The starting design was an antibody Fv that had no reliably modelled position on its target, the mitochondrial calcium uniporter of Dictyostelium discoideum. All structures and binding outcomes here were computed, not measured.

Target sequence: MHHHHHHEGELKTIMGQAKVSKLQEKMKLDPRSKITFNDFKGIAKEVGIEEKEINSVSNALAQSGSIIYLPNSLNENLKTSVFTKPAHIYQSLEHILDIENKGVG

Starting heavy chain (HC) and light chain (LC): VH: QVHLVQSGAEVKEPGSSVTVSCKASGGTFSKLIISWVRQAPGQGLEWMGGIMPIFETATSAQRFQGRVTFTADESTTTVYMDLSSLRSDDTAVYYCARPVVVRRSGGGRELRNVLDSWGQGTLVTVSS VL: EIVMTQSPATLSLSSGERATLSCRASRSVNNYLAWYQQKPGQAPRLLIYDASKRFTGFSARFAGSGSGTEFTLTISSLQSEDSAIYYCQQDLNIDLITFGQGTKVEIK

Predicted complex (target, then binder):
């Protein structure tokens, strides 16, 4: 018999956000700027993120720019890599030409 | 402003190899991300692959895997495309081009393979 | 592989007419769609990115639209300098890009 607690969905969302924040903090403290996707999964599981959630979490982090993860790459090493410090990559490219700002004085 | 300058035209025998260089000048272009696109006479554009040294990787389109290699020399801001086992249907103009970074409305950034700067092209002719 | 298909192959119109070029993707590319203009003897020029955002240096006569699998480039009043081949290109992933075969636009 299942029961729906009125705040169960809110509590899961709050706990999910806390887990993702803890994942980000762990990756920030990890000295590696490039890890495997298996390493990423391991770190995610350490903070309580379930296997079934890992793909949606990695996609959300990639979409927000918190990681670079390219699972559809033709390059096997790249498709299994997670770049956890993408700001350093963008800084290394220097004058990143934002196409929306190109031509603005 | 980044300008891409390619090496000159080449005439090659079937079975040989060719190297086309692409030198970036202007601006601060110390970590080269370059795509390569070719165009046979009277034909459309064909992506060959590219190199992304900042990711320590190069990617070749499936039809060129085993025949094309991309390398970079950071000290000269130059990338190279090496195509081996040349055939007459490899006769084409070979372009290097630079991908862009697009800023998202939520403040994120996304590296895109949308090509805003192109080299002048290098004609490679493979005799029949 | 995502196949990009353009139609028509050639579009012959009078100056001042509205040109409509179509591009279809074999599966959804969301808004990861660019258009290029190429004149004879020149490298392609980026015209449209993100399906509808015009790149600098192109007139407001050029408009891109669409998402998913169906995309359109419209030139609202065709000028002689618009005679060129136009290519669409998807970049759903940065190392899996493909181009359409091109649409040649001619002025009668």
């Amino acid at each position: 018999m299942h029961h729906h607690h009125h705040h169960e969905g809110e509590l899961k969302t709050i706990m999910g956000q806390a887990k993702v924040s803890k994942l980000q903090e762990k990756m920030k403290l990890d000295p590696r700027s490039k890890i495997t996707f298996n390493d990423f999964k391991g770190i995610a599981k350490e903070v309580g993120i379930e296997e079934k959630e890992i793909n949606s979490v990695s996609n959300a982090l990639a979409q927000s720019g918190s990681i670079i993860y390219l699972p559809n790459s033709l390059n096997e090493n790249l498709k299994t890599s997670v770049f956890t410090k993408p700001a350093h990559i963008y800084q290394s490219l220097e004058h990143i030409l934002d196409i929306e700002n190109k031509g603005v004085g | 402003q980044v300008h891409l300058v390619q090496s000159g035209a080449e005439v090659k025998e079937p079975g040989s190899s060719v190297t086309v260089s692409c030198k970036a000048s202007g601006g601060t272009f110390s970590k080269l991300i370059i795509s390569w696109v070719r165009q046979a006479p009277g034909q459309g554009l064909e992506w060959m692959g590219g190199i992304m040294p900042i990711f320590e990787t190069a990617t070749s389109a499936q039809r060129f895997q085993g025949r094309v290699t991309f390398t970079a020399d950071e000290s000269t801001t130059t990338v190279y495309m090496d195509l081996s086992s040349l055939r007459s249907d490899d006769t084409a103009v070979y372009y290097c081009a630079r991908p862009v970074v697009v800023r998202r409305s939520g403040g994120g950034r996304e590296l895109r393979n949308v090509l805003d700067s192109w080299g002048q092209g290098t004609l490679v002719t493979v005799s029949s | 592989e995502i196949v990009m298909t353009q139609s028509p192959a050639t579009l012959s119109l009078s100056s001042g007419e509205r040109a409509t070029l179509s591009c279809r993707a074999s599966r959804s590319v969301n808004n990861y769609l660019a258009w290029y203009q190429q004149k004879p003897g020149q490298a392609p020029r980026l015209l449209i990115y993100d399906a509808s955002k015009r790149f600098t240096g192109f007139s407001a006569r050029f408009a891109g639209s669409g998402s998913g699998t169906e995309f359109t480039l419209t030139i609202s009043s065709l000028q002689s300098e618009d005679s060129a081949i136009y290519y669409c290109q998807q970049d759903l992933n940065i190392d899996l890009i493909t181009f359409g075969q091109g649409t040649k636009v001619e002025i009668k």

Numbering runs sequentially along each chain, and residues without HC or LC belong to the target.

## Candidate 1

HC Ala58 to Thr with HC Val102 to Ile seemed to leave predicted affinity where it was. The Fv still found no definite placement, and neither mutation was kept.

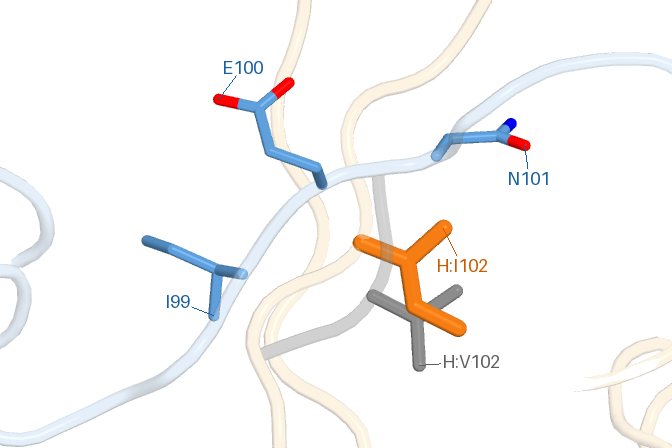
HC Val102 to Ile with target Ile99, Glu100 and Asn101, showing the old side chain in gray, the new in orange and the target in blue. Only one of the repeated predictions is pictured each time, with dashes for its possible hydrogen bonds; the description keeps to bonds found in a majority of the models.

## Candidate 2

With HC Val101 to Phe and HC Arg109 to Pro, the modelled Fv bound more favorably and became the working design. CDR-H3 now had a defined seat. The phenylalanine lay against Tyr90, Leu93 and Ile96 and made a backbone-to-backbone hydrogen bond with Leu97, while the proline met Tyr90 and Ile96. Both rings plausibly suited this nonpolar helical face.

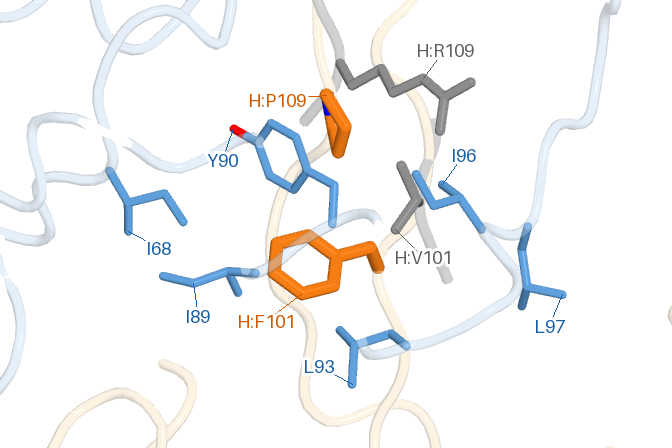
HC Val101 to Phe and HC Arg109 to Pro with target Tyr90, Leu93, Ile96 and Leu97.

## Candidate 3

After HC Lys31 to Tyr, HC Gly108 to Arg and HC Asp116 to Gly, the Fv was predicted to hold on far more loosely than the working design. The lysine had touched Ser92, the glycine backbone had hydrogen-bonded to that of Gln63, and the aspartate had bonded to His95. No dependable placement remained. Arginine may have crowded the glycine's turn, but no mutation could be singled out.

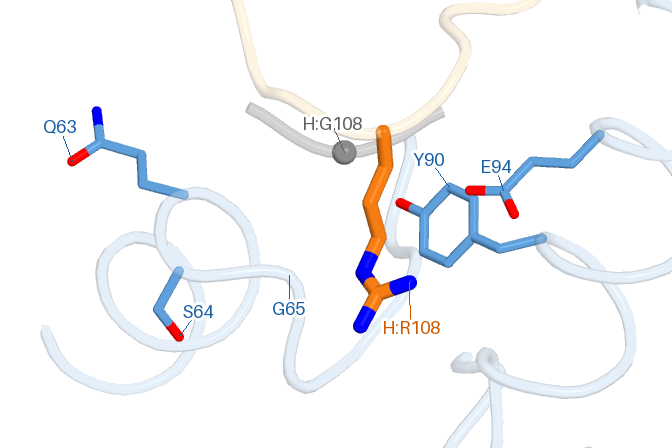
HC Gly108 to Arg with target Gln63, Ser64 and Gly65.

## Candidate 4

HC Thr59 to Ile, HC Arg104 to Trp and HC Gly107 to Thr were together expected to weaken binding. The isoleucine improved contact with Asn75, and the threonine only grazed Gln63 and Ser64. Tryptophan gave up the arginine's hydrogen bond to the Ala62 backbone and its packing against Gln63. The HC Gly108 backbone bond also disappeared, suggesting that this end of CDR-H3 had loosened.

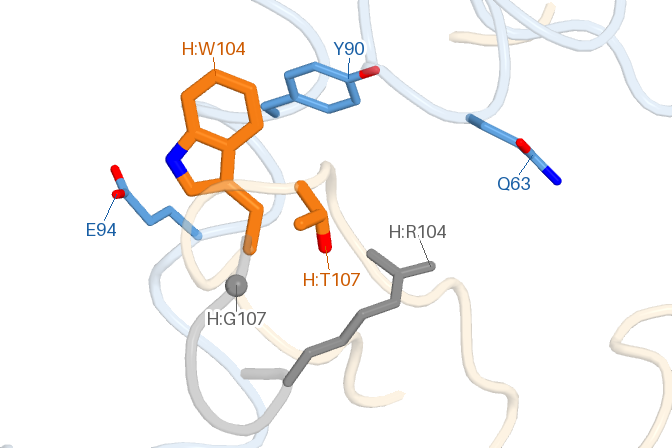
HC Arg104 to Trp and HC Gly107 to Thr with target Gln63, Tyr90 and Glu94, the old binder laid onto the new pose.

## Candidate 5

HC Phe55 to Leu with LC Asp95 to Asn sent predicted binding far down and left the placement uncertain. The phenylalanine in CDR-H2 had covered a hydrophobic patch of Ile68, Leu78, Phe83 and Ile89. The aspartate in CDR-L3 had hydrogen-bonded to Ser73 and the Leu74 backbone. Either the smaller side chain or the lost charge could have been responsible.

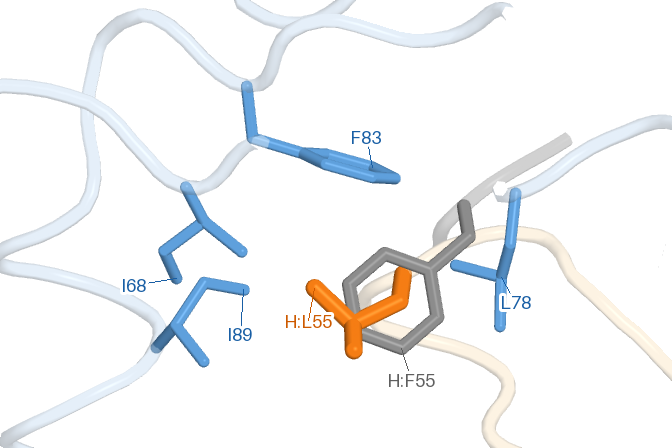
HC Phe55 to Leu with target Ile68, Leu78, Phe83 and Ile89.

## Candidate 6

HC Phe55 to Tyr with LC Tyr49 to Ile appeared to lower computed affinity sharply, again leaving no settled placement. The added hydroxyl may have fitted the hydrophobic patch poorly, but the framework mutation also removed a ring that had rested on Leu97.

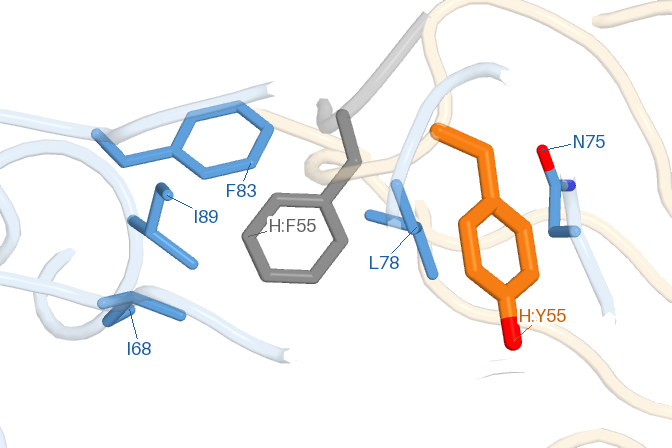
HC Phe55 to Tyr with target Ile68, Leu78, Phe83 and Ile89.

## Candidate 7

With HC Arg98 to Tyr and HC Arg104 to Glu, the modelled Fv bound less favorably. The arginines had hydrogen-bonded to His95 and the Ala62 backbone, respectively, and neither replacement kept a lasting contact. The Fv shifted, and HC Phe55 left Ile89. Glutamate cannot donate a hydrogen bond to a backbone carbonyl, which may have contributed.

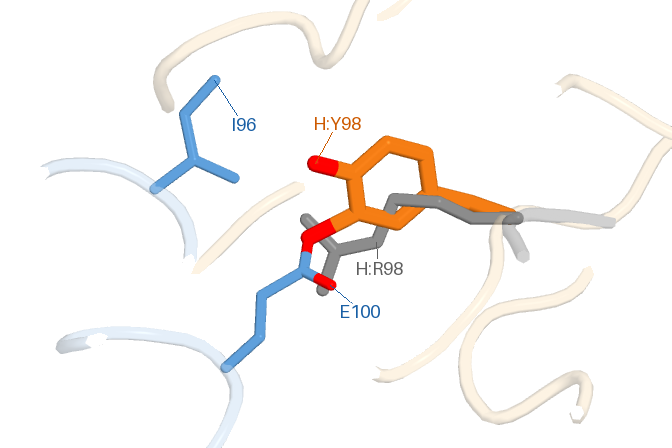
HC Arg98 to Tyr with target Ile96 and Glu100, the old binder laid onto the new pose.

## Candidate 8

After HC Phe55 to Ile and LC Asp50 to Arg, the predicted hold was looser. Isoleucine kept Phe83 and Ile89 but no longer reached Ile68 or Leu78. The arginine gained contact with Ile99, and HC Val102 moved there from Leu97. Reduced coverage of the hydrophobic patch was a likely cost.

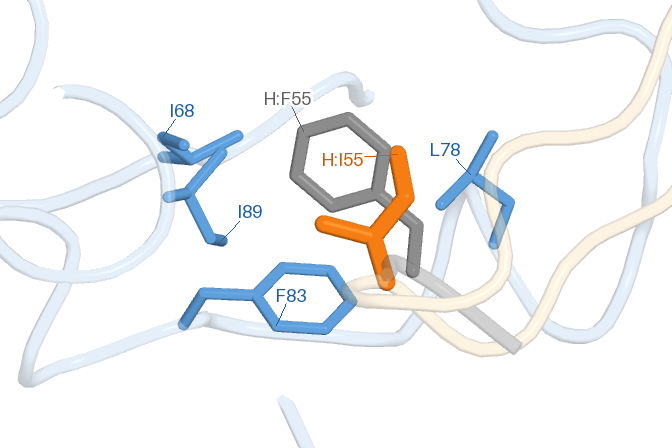
HC Phe55 to Ile with target Ile68, Leu78, Phe83 and Ile89.

## Candidate 9

HC Thr28 to Ile, HC Ile54 to Val and LC Phe55 to Ile were expected to make binding neither stronger nor weaker, and were not kept. HC position 28 lost its backbone hydrogen bond to Glu94, but the valine still met Ile89 and the LC isoleucine still met Leu97. Smaller nonpolar side chains apparently sufficed to preserve that packing.

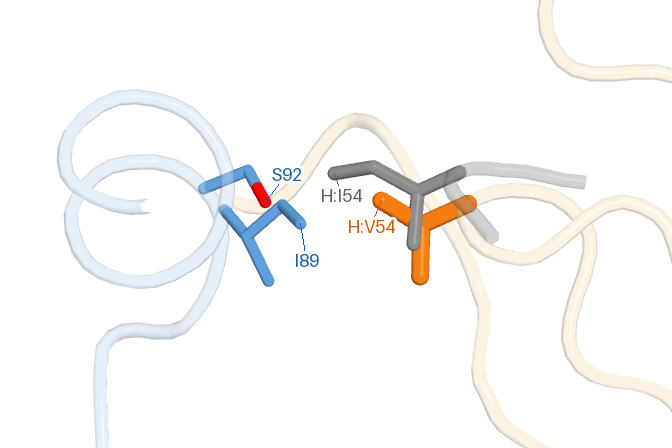
HC Ile54 to Val with target Ile89 and Ser92.

## Candidate 10

HC Arg104 to Leu with LC Asp95 to Asn brought predicted binding far down, with no reliable placement. Leucine could not reproduce the arginine's bond to Ala62, and neutral asparagine probably accepted hydrogen bonds from Ser73 and Leu74 less well. Both positions had featured in earlier losses, though never alone.

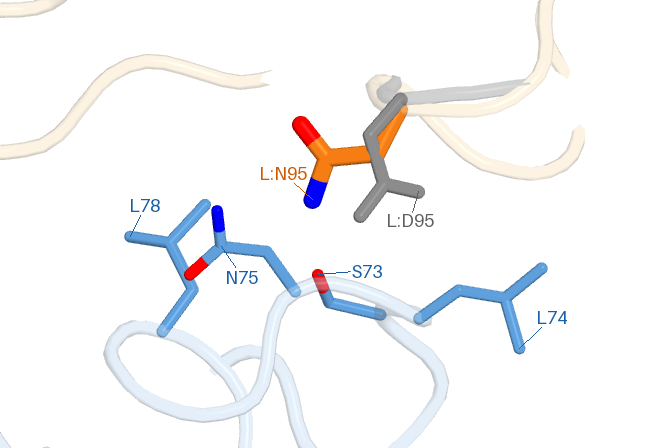
LC Asp95 to Asn with target Ser73, Leu74 and Asn75, the variant laid onto the earlier design's pose.

## Candidate 11

HC Phe101 to Val with HC Pro109 to Tyr seemed to lower predicted affinity. The valine kept Leu93 but traded Tyr90 and Ile96 for Leu97 and Asp98. The tyrosine hydrogen-bonded to Tyr90 and Glu94 but also left Ile96, and the Fv shifted. The new polar contacts apparently did not repay the lost packing.

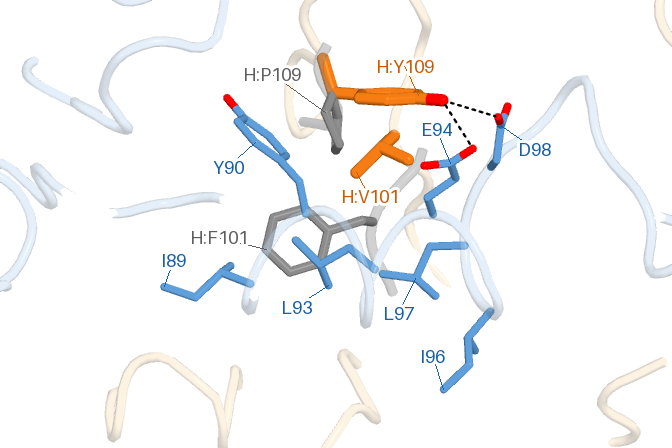
HC Phe101 to Val and HC Pro109 to Tyr with target Tyr90, Leu93, Glu94 and Ile96.

## Candidate 12

With HC Lys31 to His, HC Met52 to Ile and HC Ile54 to Trp, the modelled Fv bound more favorably and became the working design. Tryptophan extended contact from Ile89 to Ile68 and Phe83, while neighboring HC Phe55 left Ile89 and gained Lys34 and Ser81. The histidine added Leu93 to its Ser92 contact, and HC position 52 still only brushed Leu78. Broader aromatic coverage plausibly helped.

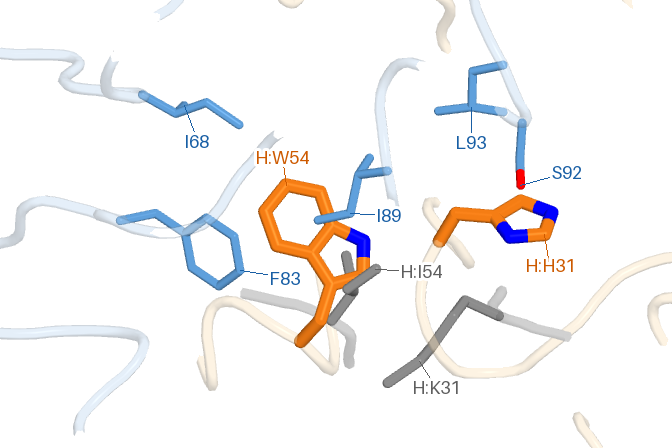
HC Ile54 to Trp and HC Lys31 to His with target Ile68, Phe83, Ile89, Ser92 and Leu93.

## Candidate 13

After HC His31 to Lys, HC Pro109 to Tyr and LC Asn93 to Ser, the predicted hold was far looser and the placement uncertain. The histidine had packed against Ser92 and Leu93, the proline against Tyr90, and the asparagine against Asn72. Lysine had been tolerated earlier, whereas this tyrosine had already accompanied a loss, hinting that the compact proline mattered.

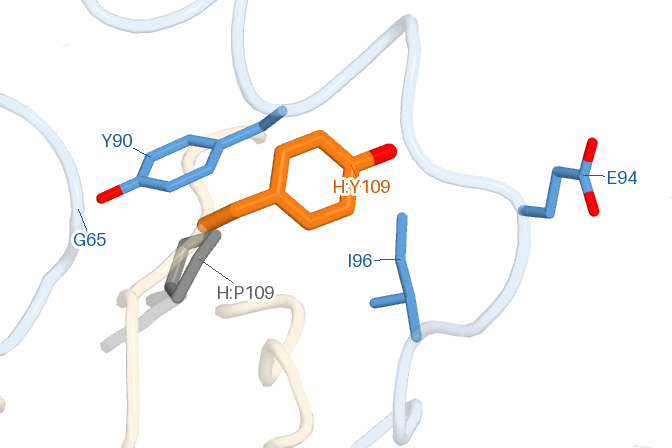
HC Pro109 to Tyr with target Gly65, Tyr90, Glu94 and Ile96.

## Candidate 14

HC Trp54 to Val with LC Arg54 to His was expected to weaken binding. Valine kept Phe83 and Ile89 but lost Ile68, and HC Phe55 lost Lys34 and Ser81. The LC position made no sustained contact either way, so removing the tryptophan was the likelier cause.

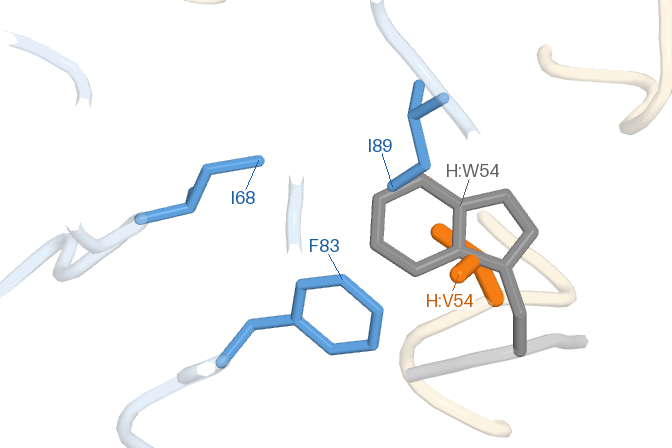
HC Trp54 to Val with target Ile68, Phe83 and Ile89.

## Candidate 15

HC Pro53 to Leu with HC Thr59 to Met moved predicted binding up, and both were kept. Methionine packed against Leu78, where threonine had met Asn75. HC Ile52 also closed onto Leu78 and HC His31 hydrogen-bonded to Ser92, although HC Glu56 lost a salt bridge with Lys34. The leucine had no steady contact, so any effect from it was presumably indirect.

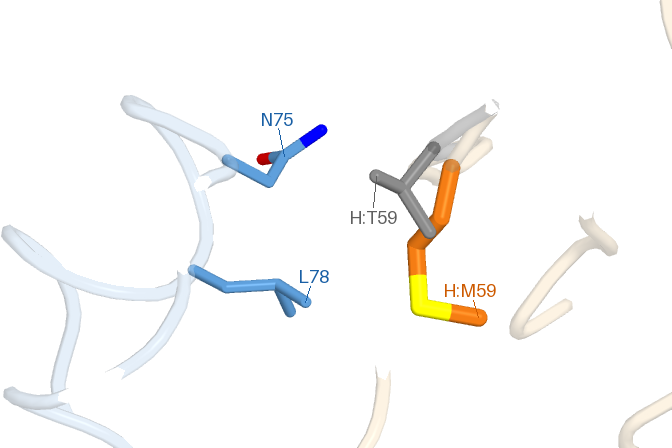
HC Thr59 to Met with target Asn75 and Leu78.

## The final design

Candidate 15 was the best overall, combining the mutations of candidates 2, 12 and 15. It had a confidently modelled interface and was predicted to bind far better than the start.

Final sequence: VH: QVHLVQSGAEVKEPGSSVTVSCKASGGTFSHLIISWVRQAPGQGLEWMGGIILWFETAMSAQRFQGRVTFTADESTTTVYMDLSSLRSDDTAVYYCARPVFVRRSGGGPELRNVLDSWGQGTLVTVSS VL: EIVMTQSPATLSLSSGERATLSCRASRSVNNYLAWYQQKPGQAPRLLIYDASKRFTGFSARFAGSGSGTEFTLTISSLQSEDSAIYYCQQDLNIDLITFGQGTKVEIK

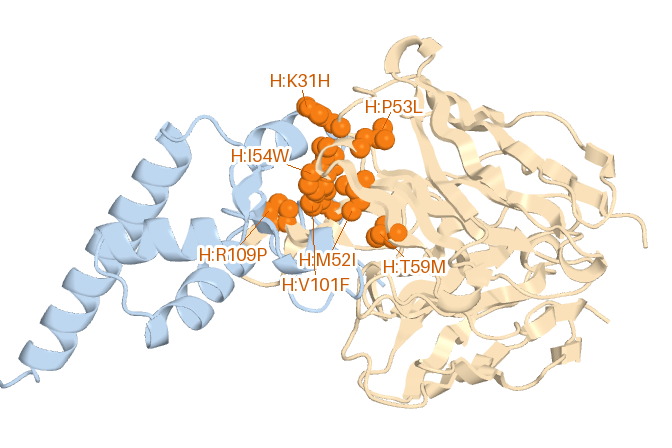
The final complex, with the target pale blue, the binder pale orange and side chains that differ from the start as orange spheres.

## What the target wants

The predictions favored broad hydrophobic coverage. Aromatic HC Trp54 and HC Phe55 shared the patch of Ile68, Leu78, Phe83 and Ile89, with aliphatic HC Ile52 and HC Met59 around Leu78. HC Phe101 and compact HC Pro109 covered the Tyr90 to Ile96 face, while HC Val100, HC Val102, LC Tyr49 and LC Phe55 surrounded Leu97.

At the edges, they favored specific polar partners: HC Arg104 donating to the Ala62 backbone, HC Gly108 pairing with the Gln63 backbone, HC His31 bonding to Ser92, and charged LC Asp95 holding the Ser73 to Asn75 loop.

They argued against shrinking the central HC aromatics, placing tyrosine at HC 55 or HC 109, and replacing HC Arg104, HC Gly108 or LC Asp95. Because every candidate combined mutations, these single-position preferences remained inferences.